Q: Which surface of the target does this antibody Fv cover? The target is a DUF7344 domain-containing protein from Halobacteria.

Target sequence: MANEYRRAILDALDNAPEKTLGYDVLVERVADRVRNEDANRESAEHRQRVRVALHHTHLPKLDEARILEYEAETGHVQFVGGELEQKILTLVEPYDVDE

Starting heavy and light chains: VH: QVQLQQSGPRLVRPSQTLSLTCAISGDSVNKEFAEWSWIRQSPSRGLEWLGRTIYFPPFFNEYAVSVKSRITVNPDTSRNQFTLQLNSVTPEDTALYYCARKVVSRSSYGLAYWGQGTLVTVSS VL: QSALTQPASVSGSPGQSITISCTGTSSDVDELDLLTWYQQHPDKAPKVLLYYASRLASGVSSRFSGSKSGNTASLTISGLQAEDQADYHCSSIIDDSHYVFGGGTKLTVL

The predicted pose of the binder on its target:
């Protein structure tokens, strides 16, 4: 779980009321945290690239690992468990050195 | 239940555009988070993902590198369908073409709904 | 380019267990987390068997199971039956958005 996207997801959820966020809010927070690597890419396109990455890869990987629950058809994203939350933050933080 | 019905010509000449249509029933092409893909299958290359459209909103398209310069996937909300256009075809584009819907949920992940397939031959 | 390698064919007799491998070549150790197995009978579209490498799709027999170790995922079919004769494909995500498929494995039930 050493990925800039997954770190941003977990931070956004950790700071959210009841550890849950709507998908669009999550996308905005992650897009604000992760680097737009194409200098010619507009903010709207960057947000869409973030949506694609979250939907196809990062939310499913966190759901597979049972760290959060992701239901794409409803846009529902929620942290699973409090003690596991603390372990997740420990595992992710060593790789987020410049964020 | 989602069903996908394909249509389009089965013979296309080299250098022309291959166009296929996937009509959707049991759901809407513009359902939030719905992902609609084109895949082809040939004996020499097996299954090969070509591209998709996904409705967040808005629609966002992504294409495989191998065909990116020649492919367009177009959603059509008024007819509840999506199309494949592949330009400048060669005999190497001969394949069985499928449309498919990806599902991402707690109980399922992957290309869960497929059309019946359309064998397209590219030949003079 | 295909990042997933499968054997071209495997065979087994009814009642036996067989295993089909799918080996990635990417440096991304997480490549197989989202690995999906498809079953395809002749003249039919593929059908999802397993997702997230090891989770059973709805309506699929528990004779199918999956695992991963290192850079290799495995599909195991126990209690092999005649109707298991089919092609089997593995699939994963690369570049956070693009699908790749293995070359496919033809299973023959003897």
């Amino acid at each position: 779980m050493a990925n800039e996207y997954r770190r941003a997801i977990l931070d956004a959820l950790d700071n959210a009321p009841e550890k849950t966020l709507g998908y669009d809010v999550l996308v905005e927070r992650v897009a604000d945290r992760v680097r737009n690597e194409d200098a010619n890419r507009e903010s709207a396109e960057h947000r869409q690239r973030v949506r694609v990455a979250l939907h196809h890869t990062h939310l499913p990987k966190l759901d597979e690992a049972r760290i959060l629950e992701y239901e794409a058809e409803t846009g529902h994203v929620q942290f699973v468990g409090g003690e596991l939350e603390q372990k997740i933050l420990t595992l992710v933080e060593p790789y987020d050195v410049d964020e | 239940q989602v069903q996908l019905q394909q249509s389009g010509p089965r013979l296309v000449r080299p250098s022309q555009t291959l166009s296929l249509t996937c009509a959707i029933s049991g759901d809407s092409v513009n359902k939030e988070f719905a992902e609609w893909s084109w895949i082809r299958q040939s004996p020499s290359r097996g299954l090969e993902w070509l591209g998709r459209t996904i409705y967040f909103p808005p629609f966002f398209n992504e294409y495989a590198v191998s065909v990116k310069s020649r492919i367009t996937v177009n959603p059509d909300t008024s007819r509840n369908q999506f199309t494949l256009q592949l330009n400048s075809v060669t005999p190497e584009d001969t394949a069985l073409y499928y449309c498919a819907r990806k599902v991402v949920s707690r109980s399922s992940y992957g290309l869960a709904y497929w059309g019946q397939g359309t064998l397209v031959t590219v030949s003079s | 380019q295909s990042a997933l390698t499968q054997p071209a064919s495997v065979s087994g007799s009814p009642g036996q267990s067989i295993t089909i491998s799918c080996t990635g070549t990417s440096s991304d150790v997480d490549e197989l987390d989202l690995l999906t197995w498809y079953q395809q009978h002749p003249d039919k579209a593929p059908k999802v068997l397993l997702y997230y490498a090891s989770r059973l799709a709805s309506g699929v027999s528990s004779r199918f199971s999956g695992s991963k170790s290192g850079n290799t995922a495995s599909l195991t079919i126990s209690g092999l039956q005649a109707e298991d004769q089919a092609d089997y494909h593995c699939s994963s995500i690369i570049d956070d958005s693009h699908y790749v498929f293995g070359g496919g494995t033809k299973l023959t039930v003897l």

A: It covers a mostly helical stretch from target Gln48 to Glu64, including His55, His56 and His58, plus the strand and loop around target Ala72. Binder residues are marked heavy or light, and numbering runs sequentially along each chain, not by an antibody scheme. All structures and binding effects here are computed, and none has been tested experimentally.

Q: In the first round, after heavy Tyr109 to Glu, does the antibody bind more or less avidly?

A: More avidly, the prediction says. In CDR-H3, the tyrosine hydrogen-bonds to the backbone of target His56 and rests on Pro60, whereas glutamate finds no lasting partner. Light Ile93 and Ser97 now meet target His56, while heavy Pro57 and Val104 lose backbone hydrogen bonds. These shifts do not clearly explain the gain. The variant becomes the baseline, the best design so far.

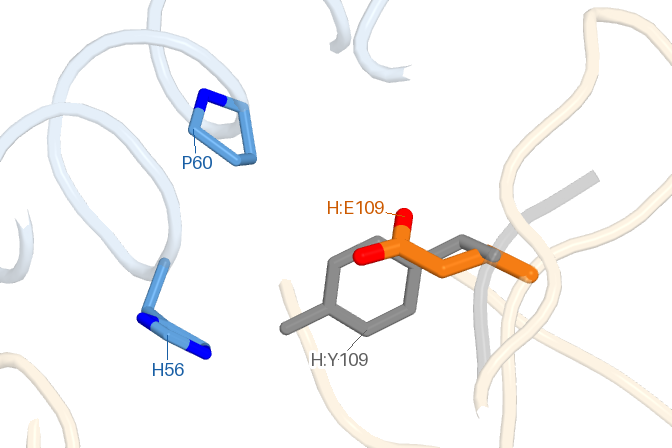
Heavy Tyr109 to Glu beside target His56 and Pro60, with the old side chain gray, the new one orange and target residues blue. Dashes in these pictures mark polar contacts in a single prediction; the text counts only contacts that most of the models share.

Q: With heavy Lys31 to Asp, heavy Glu35 to Arg, heavy Val104 to Ala and light Tyr52 to Ser, does it hold on as well as before?

A: No, it is predicted to hold on far less well. In the baseline, heavy Lys31 grazes target Glu73, heavy Glu35 hydrogen-bonds to target His56, heavy Val104 lies against target Ala72, and light Tyr52 engages target Asp63 and Glu64. The variant cannot be placed reliably, so its contacts are unknown. Reversing two charges while shrinking two side chains may disrupt too much at once.

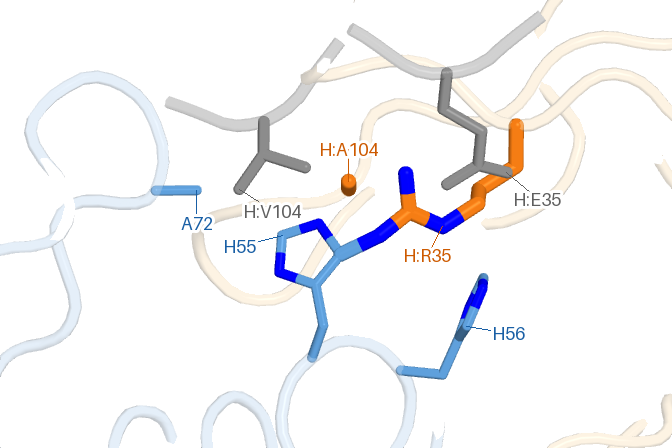
Heavy Glu35 to Arg and heavy Val104 to Ala, with target His55, His56 and Ala72.

Q: How does light Asp96 to Ile alter recognition of the target?

A: Predicted recognition worsens. This CDR-L3 aspartate touches target His58 and hydrogen-bonds to it. Isoleucine keeps the contact with target Ala53 and the backbone bond to Thr57 but loses the histidine. A hydrocarbon side chain cannot accept a hydrogen bond, which probably accounts for the drop.

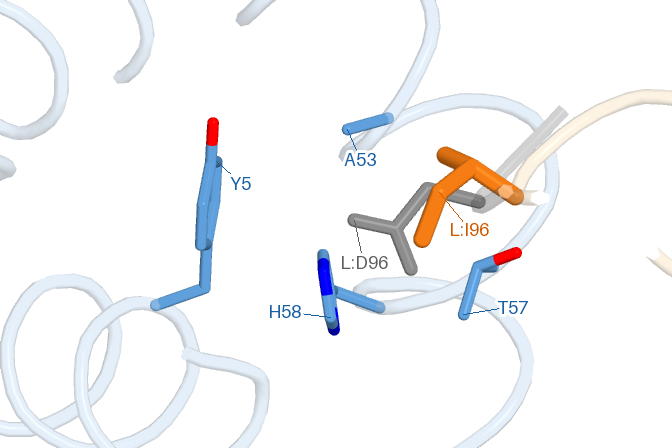
Light Asp96 to Ile, with target Ala53, Thr57 and His58.

Q: How does light Ser97 to Gly stack up against the baseline?

A: Far behind it in predicted binding. The serine, also in CDR-L3, sits against target Val52 and His56, while glycine only brushes His56 and Thr57. Light Ile93 loses its contact with target His56 too. Glycine may both leave a gap and loosen the loop.

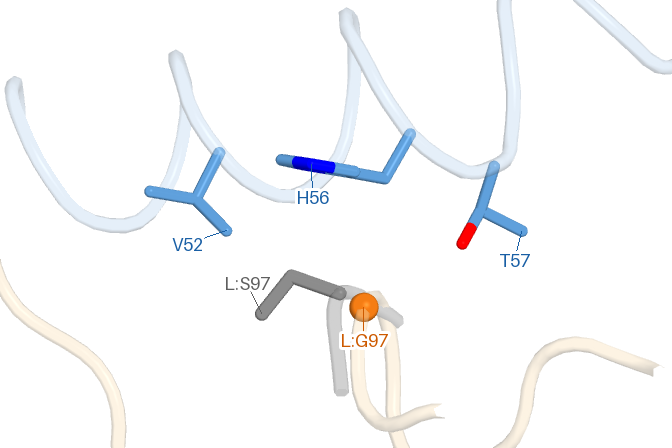
Light Ser97 to Gly, with target Val52, His56 and Thr57.

Q: After heavy Glu32 to Arg, heavy Arg52 to Met and light Ile93 to Val, is binding more or less avid?

A: Apparently neither; computed binding is about the same. Heavy position 32 in CDR-H1 trades a faint contact with target Glu73 for a salt bridge to Asp24. Heavy Met52 in CDR-H2 lacks the arginine's hydrogen bond to target His56, and the shorter light Val93 hardly reaches that histidine. Gains and losses may cancel, and the baseline stays.

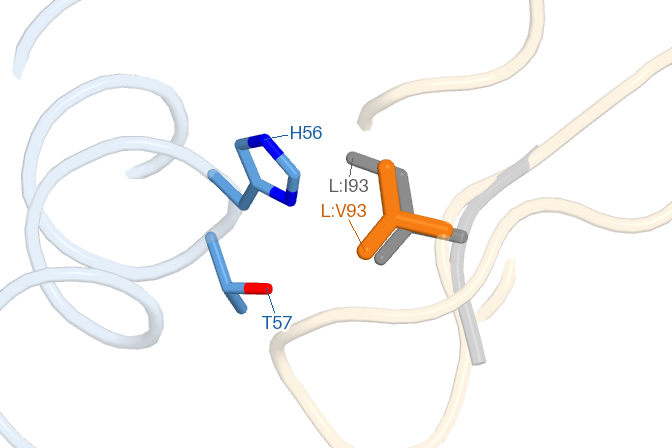
Light Ile93 to Val, with target His56 and Thr57.

Q: Does a variant with heavy Glu32 to Arg, heavy Glu35 to Asp and heavy Glu109 back to Tyr still hold on as well?

A: Yes, and even better in the model, so all three enter the baseline. Heavy Arg32 again pairs with target Asp24, and heavy Tyr109 regains the target His56 backbone and Pro60. The shorter heavy Asp35 still touches target His56 without hydrogen-bonding to it. Heavy Arg52 also loses its bond to that histidine, while heavy Lys102 gains one. No substitution can be credited alone, especially as removing this tyrosine was favorable earlier.

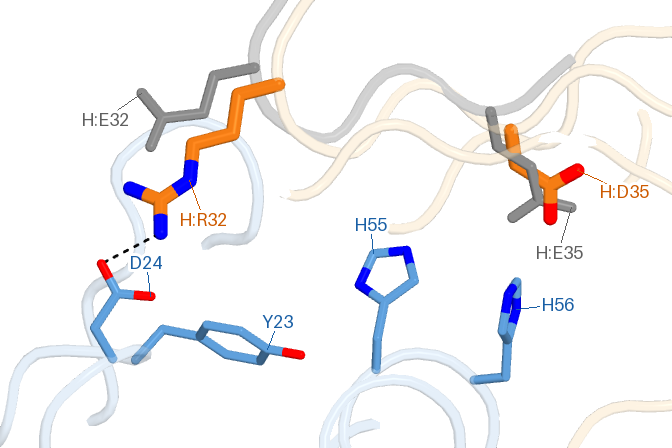
Heavy Glu35 to Asp and heavy Glu32 to Arg, with target Tyr23, Asp24, His55 and His56.

Q: What happens to recognition with heavy Phe33 to Arg, heavy Arg52 to Gly, heavy Phe60 to Leu and heavy Arg106 to Gly?

A: It is predicted to improve, making this the new baseline. Like the phenylalanine, heavy Arg33 lies against target Tyr23 and Ala72. It gives up target His55 but adds a hydrogen bond to the Ala72 backbone, which a phenyl ring cannot supply.

The other substitutions shed contacts: heavy Gly52 leaves target His56, heavy Leu60 keeps target Gln48 but not Val52, and heavy Gly106 forfeits a salt bridge to target Glu69. Nearby, heavy Asp35 now bonds to target His55, heavy Ile54 meets target His56 and heavy Phe56 reaches target Tyr23, though heavy Arg32 loses its salt bridge. Less bulk may let the loops settle better, but the four effects cannot be separated.

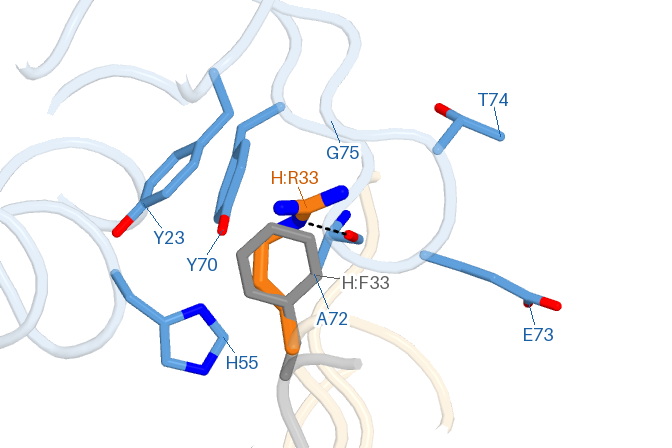
Heavy Phe33 to Arg, with target Tyr23, His55 and Ala72.

Q: Where does a round of heavy Gly106 to Arg, light Asp33 to Tyr and light Tyr52 to Asp stand against that baseline?

A: Behind it, by prediction. Heavy Arg106 recovers the salt bridge to target Glu69, but light Tyr33 merely touches target Lys61, where aspartate paired with its charge. In CDR-L2, light Asp52 loses the tyrosine's hydrogen bond to target Asp63 and puts a negative charge beside both Asp63 and Glu64. Repulsion there plausibly contributes.

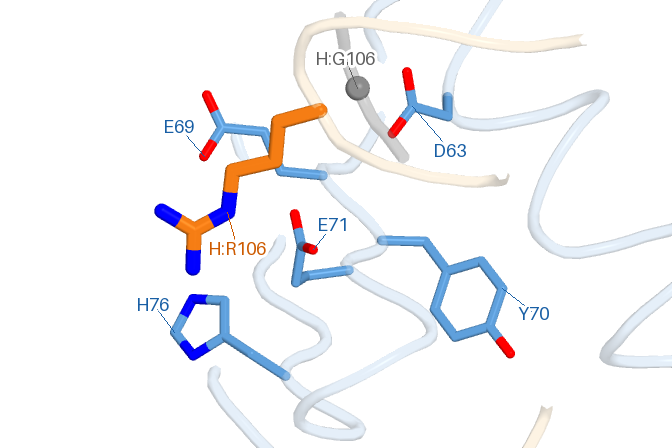
Heavy Gly106 to Arg, with target Asp63, Glu69, Tyr70 and Glu71.

Q: After heavy Arg33 to Met, heavy Leu60 to Tyr and heavy Gly106 to Arg, does it bind more or less avidly?

A: Less avidly, the model suggests. Heavy Met33 covers target Tyr23, His55 and Ala72 but lacks the bond to the Ala72 backbone. Heavy Tyr60 adds target Val52, and heavy Arg106 makes backbone hydrogen bonds with target Tyr70 and Glu71. The lost bond may matter, though with so much gained the contacts explain the result poorly.

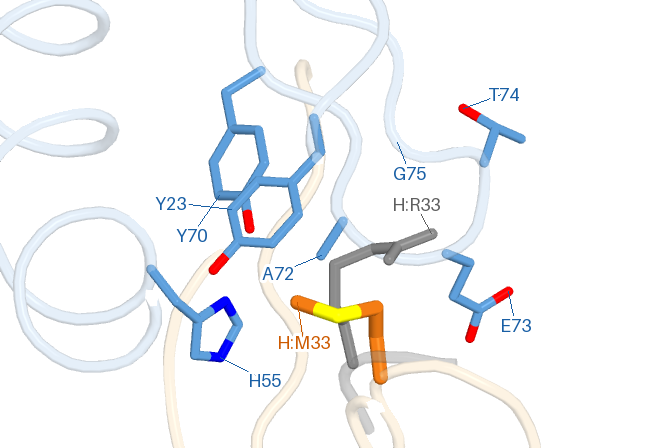
Heavy Arg33 to Met, with target Tyr23, His55 and Ala72.

Q: With heavy Arg32 to Lys, heavy Ile54 to Ser, light Asp30 to Trp and light Asp33 to His, does it keep its hold?

A: Yes, it is expected to hold about as well. Heavy position 32 stays marginal, heavy Ser54 retains little of isoleucine's contact with target His56, and light Trp30 loses a backbone bond to target Lys61. Light His33 gives up the salt bridge to that lysine but replaces likely repulsion from target Glu64 with a hydrogen bond, perhaps offsetting the losses. None is carried forward.

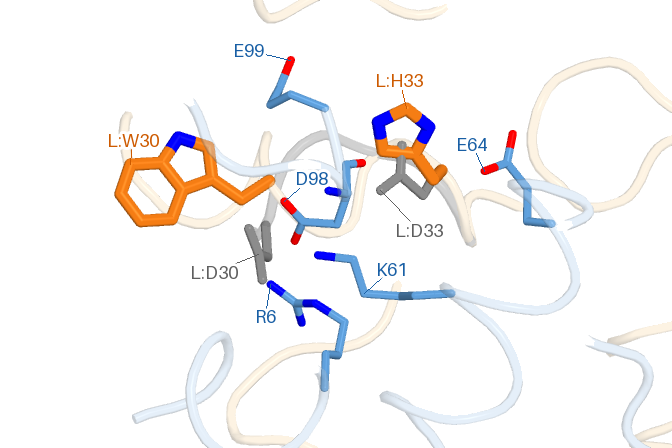
Light Asp33 to His and light Asp30 to Trp, with target Arg6, Lys61 and Glu64.

Q: How does light Leu34 to Glu affect recognition?

A: Modelled recognition worsens. This CDR-L1 leucine nestles against target Thr57, Pro60 and Lys61, and glutamate keeps only the proline. No salt bridge forms with the lysine, suggesting that this spot suits nonpolar contact more than an opposite charge.

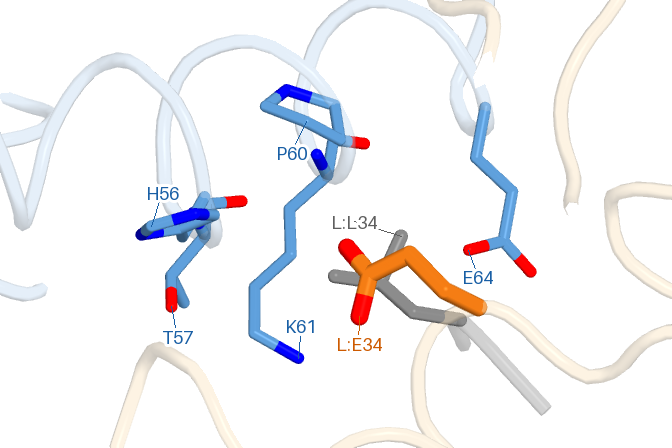
Light Leu34 to Glu, with target Thr57, Pro60 and Lys61.

Q: How does light Leu34 to Phe compare with the baseline?

A: It falls behind in predicted binding. Phenylalanine touches the same target residues as leucine, but heavy Val104 loses target Tyr70 and its backbone bond with Ala72. The larger ring may shift how the antibody sits. Together, the two substitutions suggest that both size and nonpolar character matter here.

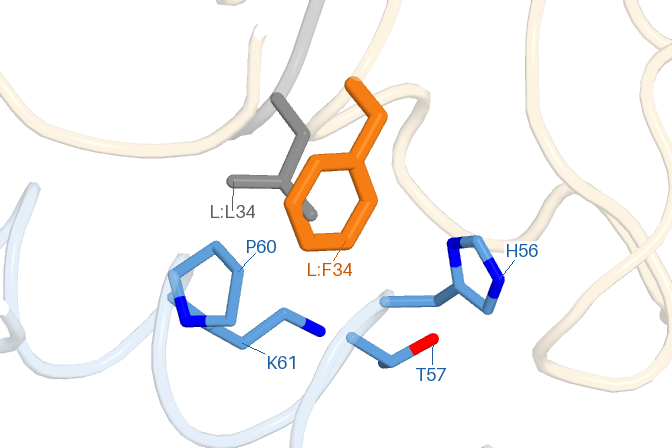
Light Leu34 to Phe, with target Thr57, Pro60 and Lys61.

Q: Is binding more or less avid after heavy Arg33 to Phe, heavy Leu60 to Phe, heavy Gly106 to Arg and light Ser54 to Lys?

A: Less avid, as computed. Heavy Phe60 regains target Val52, heavy Arg106 forms salt bridges with target Asp63 and Glu69, and light position 54 stays off the interface. However, heavy Phe33 lacks the bond to the target Ala72 backbone, heavy Ile54 leaves target His56, and heavy Asp35 switches its bond from target His55 to His56. The added salt bridges apparently do not compensate.

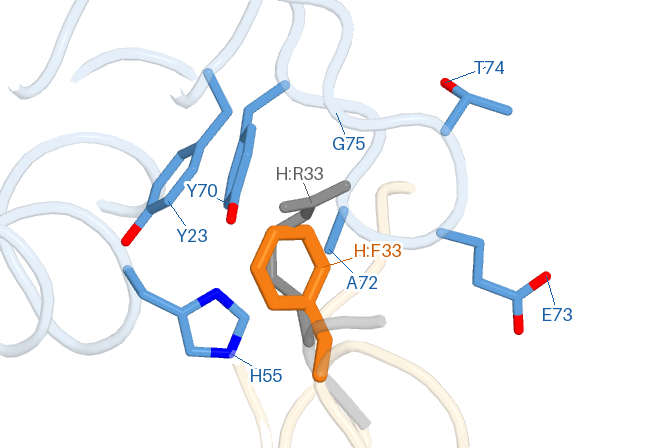
Heavy Arg33 to Phe, with target Tyr23, His55 and Ala72.

Q: Does it hold on as well with heavy Arg33 to Ile, heavy Lys102 to Ala, light Tyr52 to Gln and light Arg55 to Gln?

A: No, its predicted hold is far weaker. Heavy Ile33 touches target His55 and Ala72 but loses Tyr23 and the backbone bond. Light Gln52 drops the hydrogen bond to target Asp63, and light Gln55 the one to the target Glu64 backbone. Heavy Ala102 gives up only a glancing contact with target His56. Losing polar anchors on both chains may explain the size of the fall.

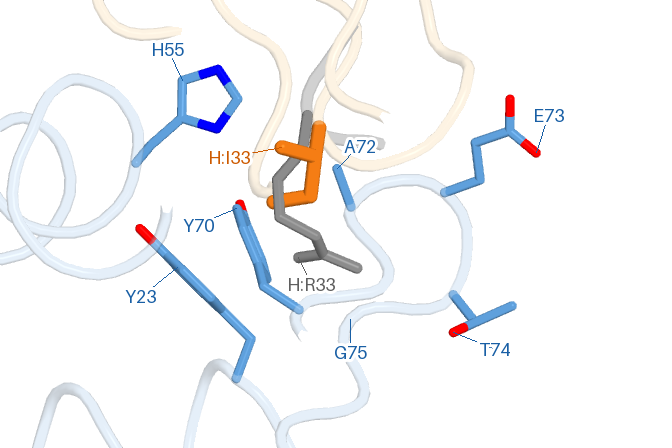
Heavy Arg33 to Ile, with target Tyr23, His55 and Ala72.

Q: How do heavy Arg33 to Phe, heavy Gly106 to Arg and light Val29 to Asp change recognition?

A: It is predicted to worsen. Heavy Phe33 lies against target Tyr23, Ala72 and Gly75, heavy Arg106 pairs with target Glu69, and light position 29 makes no lasting contact either way. The missing bond to the target Ala72 backbone is again a suspect, though this round does not isolate it.

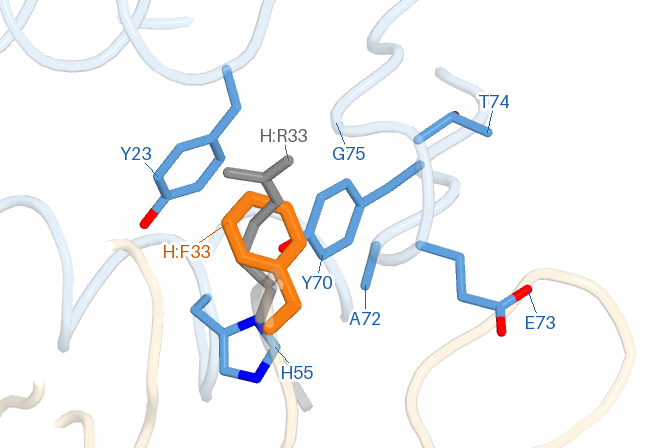
Heavy Arg33 to Phe, with target Tyr23, Ala72 and Gly75.

Q: Which design ranks highest overall?

A: The baseline from round seven, predicted to bind far better than the start. Its heavy chain carries Glu32 to Arg, Phe33 to Arg, Glu35 to Asp, Arg52 to Gly, Phe60 to Leu and Arg106 to Gly. Heavy Tyr109 is restored, and the light chain is unchanged.

Its sequences: VH: QVQLQQSGPRLVRPSQTLSLTCAISGDSVNKRRADWSWIRQSPSRGLEWLGGTIYFPPFLNEYAVSVKSRITVNPDTSRNQFTLQLNSVTPEDTALYYCARKVVSGSSYGLAYWGQGTLVTVSS VL: QSALTQPASVSGSPGQSITISCTGTSSDVDELDLLTWYQQHPDKAPKVLLYYASRLASGVSSRFSGSKSGNTASLTISGLQAEDQADYHCSSIIDDSHYVFGGGTKLTVL

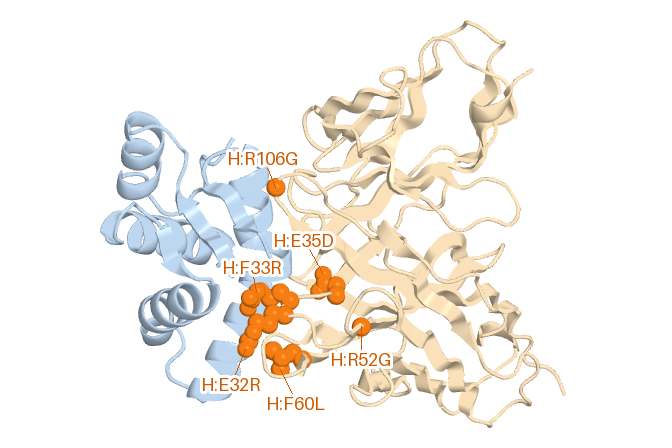
The whole final complex, with the target pale blue, the binder pale orange and side chains that differ from the start as orange spheres.

Q: What does this target want from a binder?

A: The clearest predictions come from single substitutions. They favor a medium-sized nonpolar light Leu34 against target Thr57, Pro60 and Lys61, a hydrogen-bonding light Asp96 at target His58, and a small side chain, light Ser97, at target His56.

Less directly, grouped substitutions favor a long hydrogen-bond donor, heavy Arg33, by target Tyr23 and Ala72, along with smaller residues at heavy positions 52, 60 and 106. They also support keeping light Tyr52 and Arg55 as donors to target Asp63 and the Glu64 backbone. In the final model, heavy Phe56 and Val104 supply nonpolar contact around target His55, which heavy Asp35 hydrogen-bonds.

The predictions disfavor glutamate or phenylalanine at light 34, isoleucine at light 96, glycine at light 97 and, more tentatively, an acid at light 52. They also give no automatic reward for extra salt bridges, since several variants that gain them rank lower.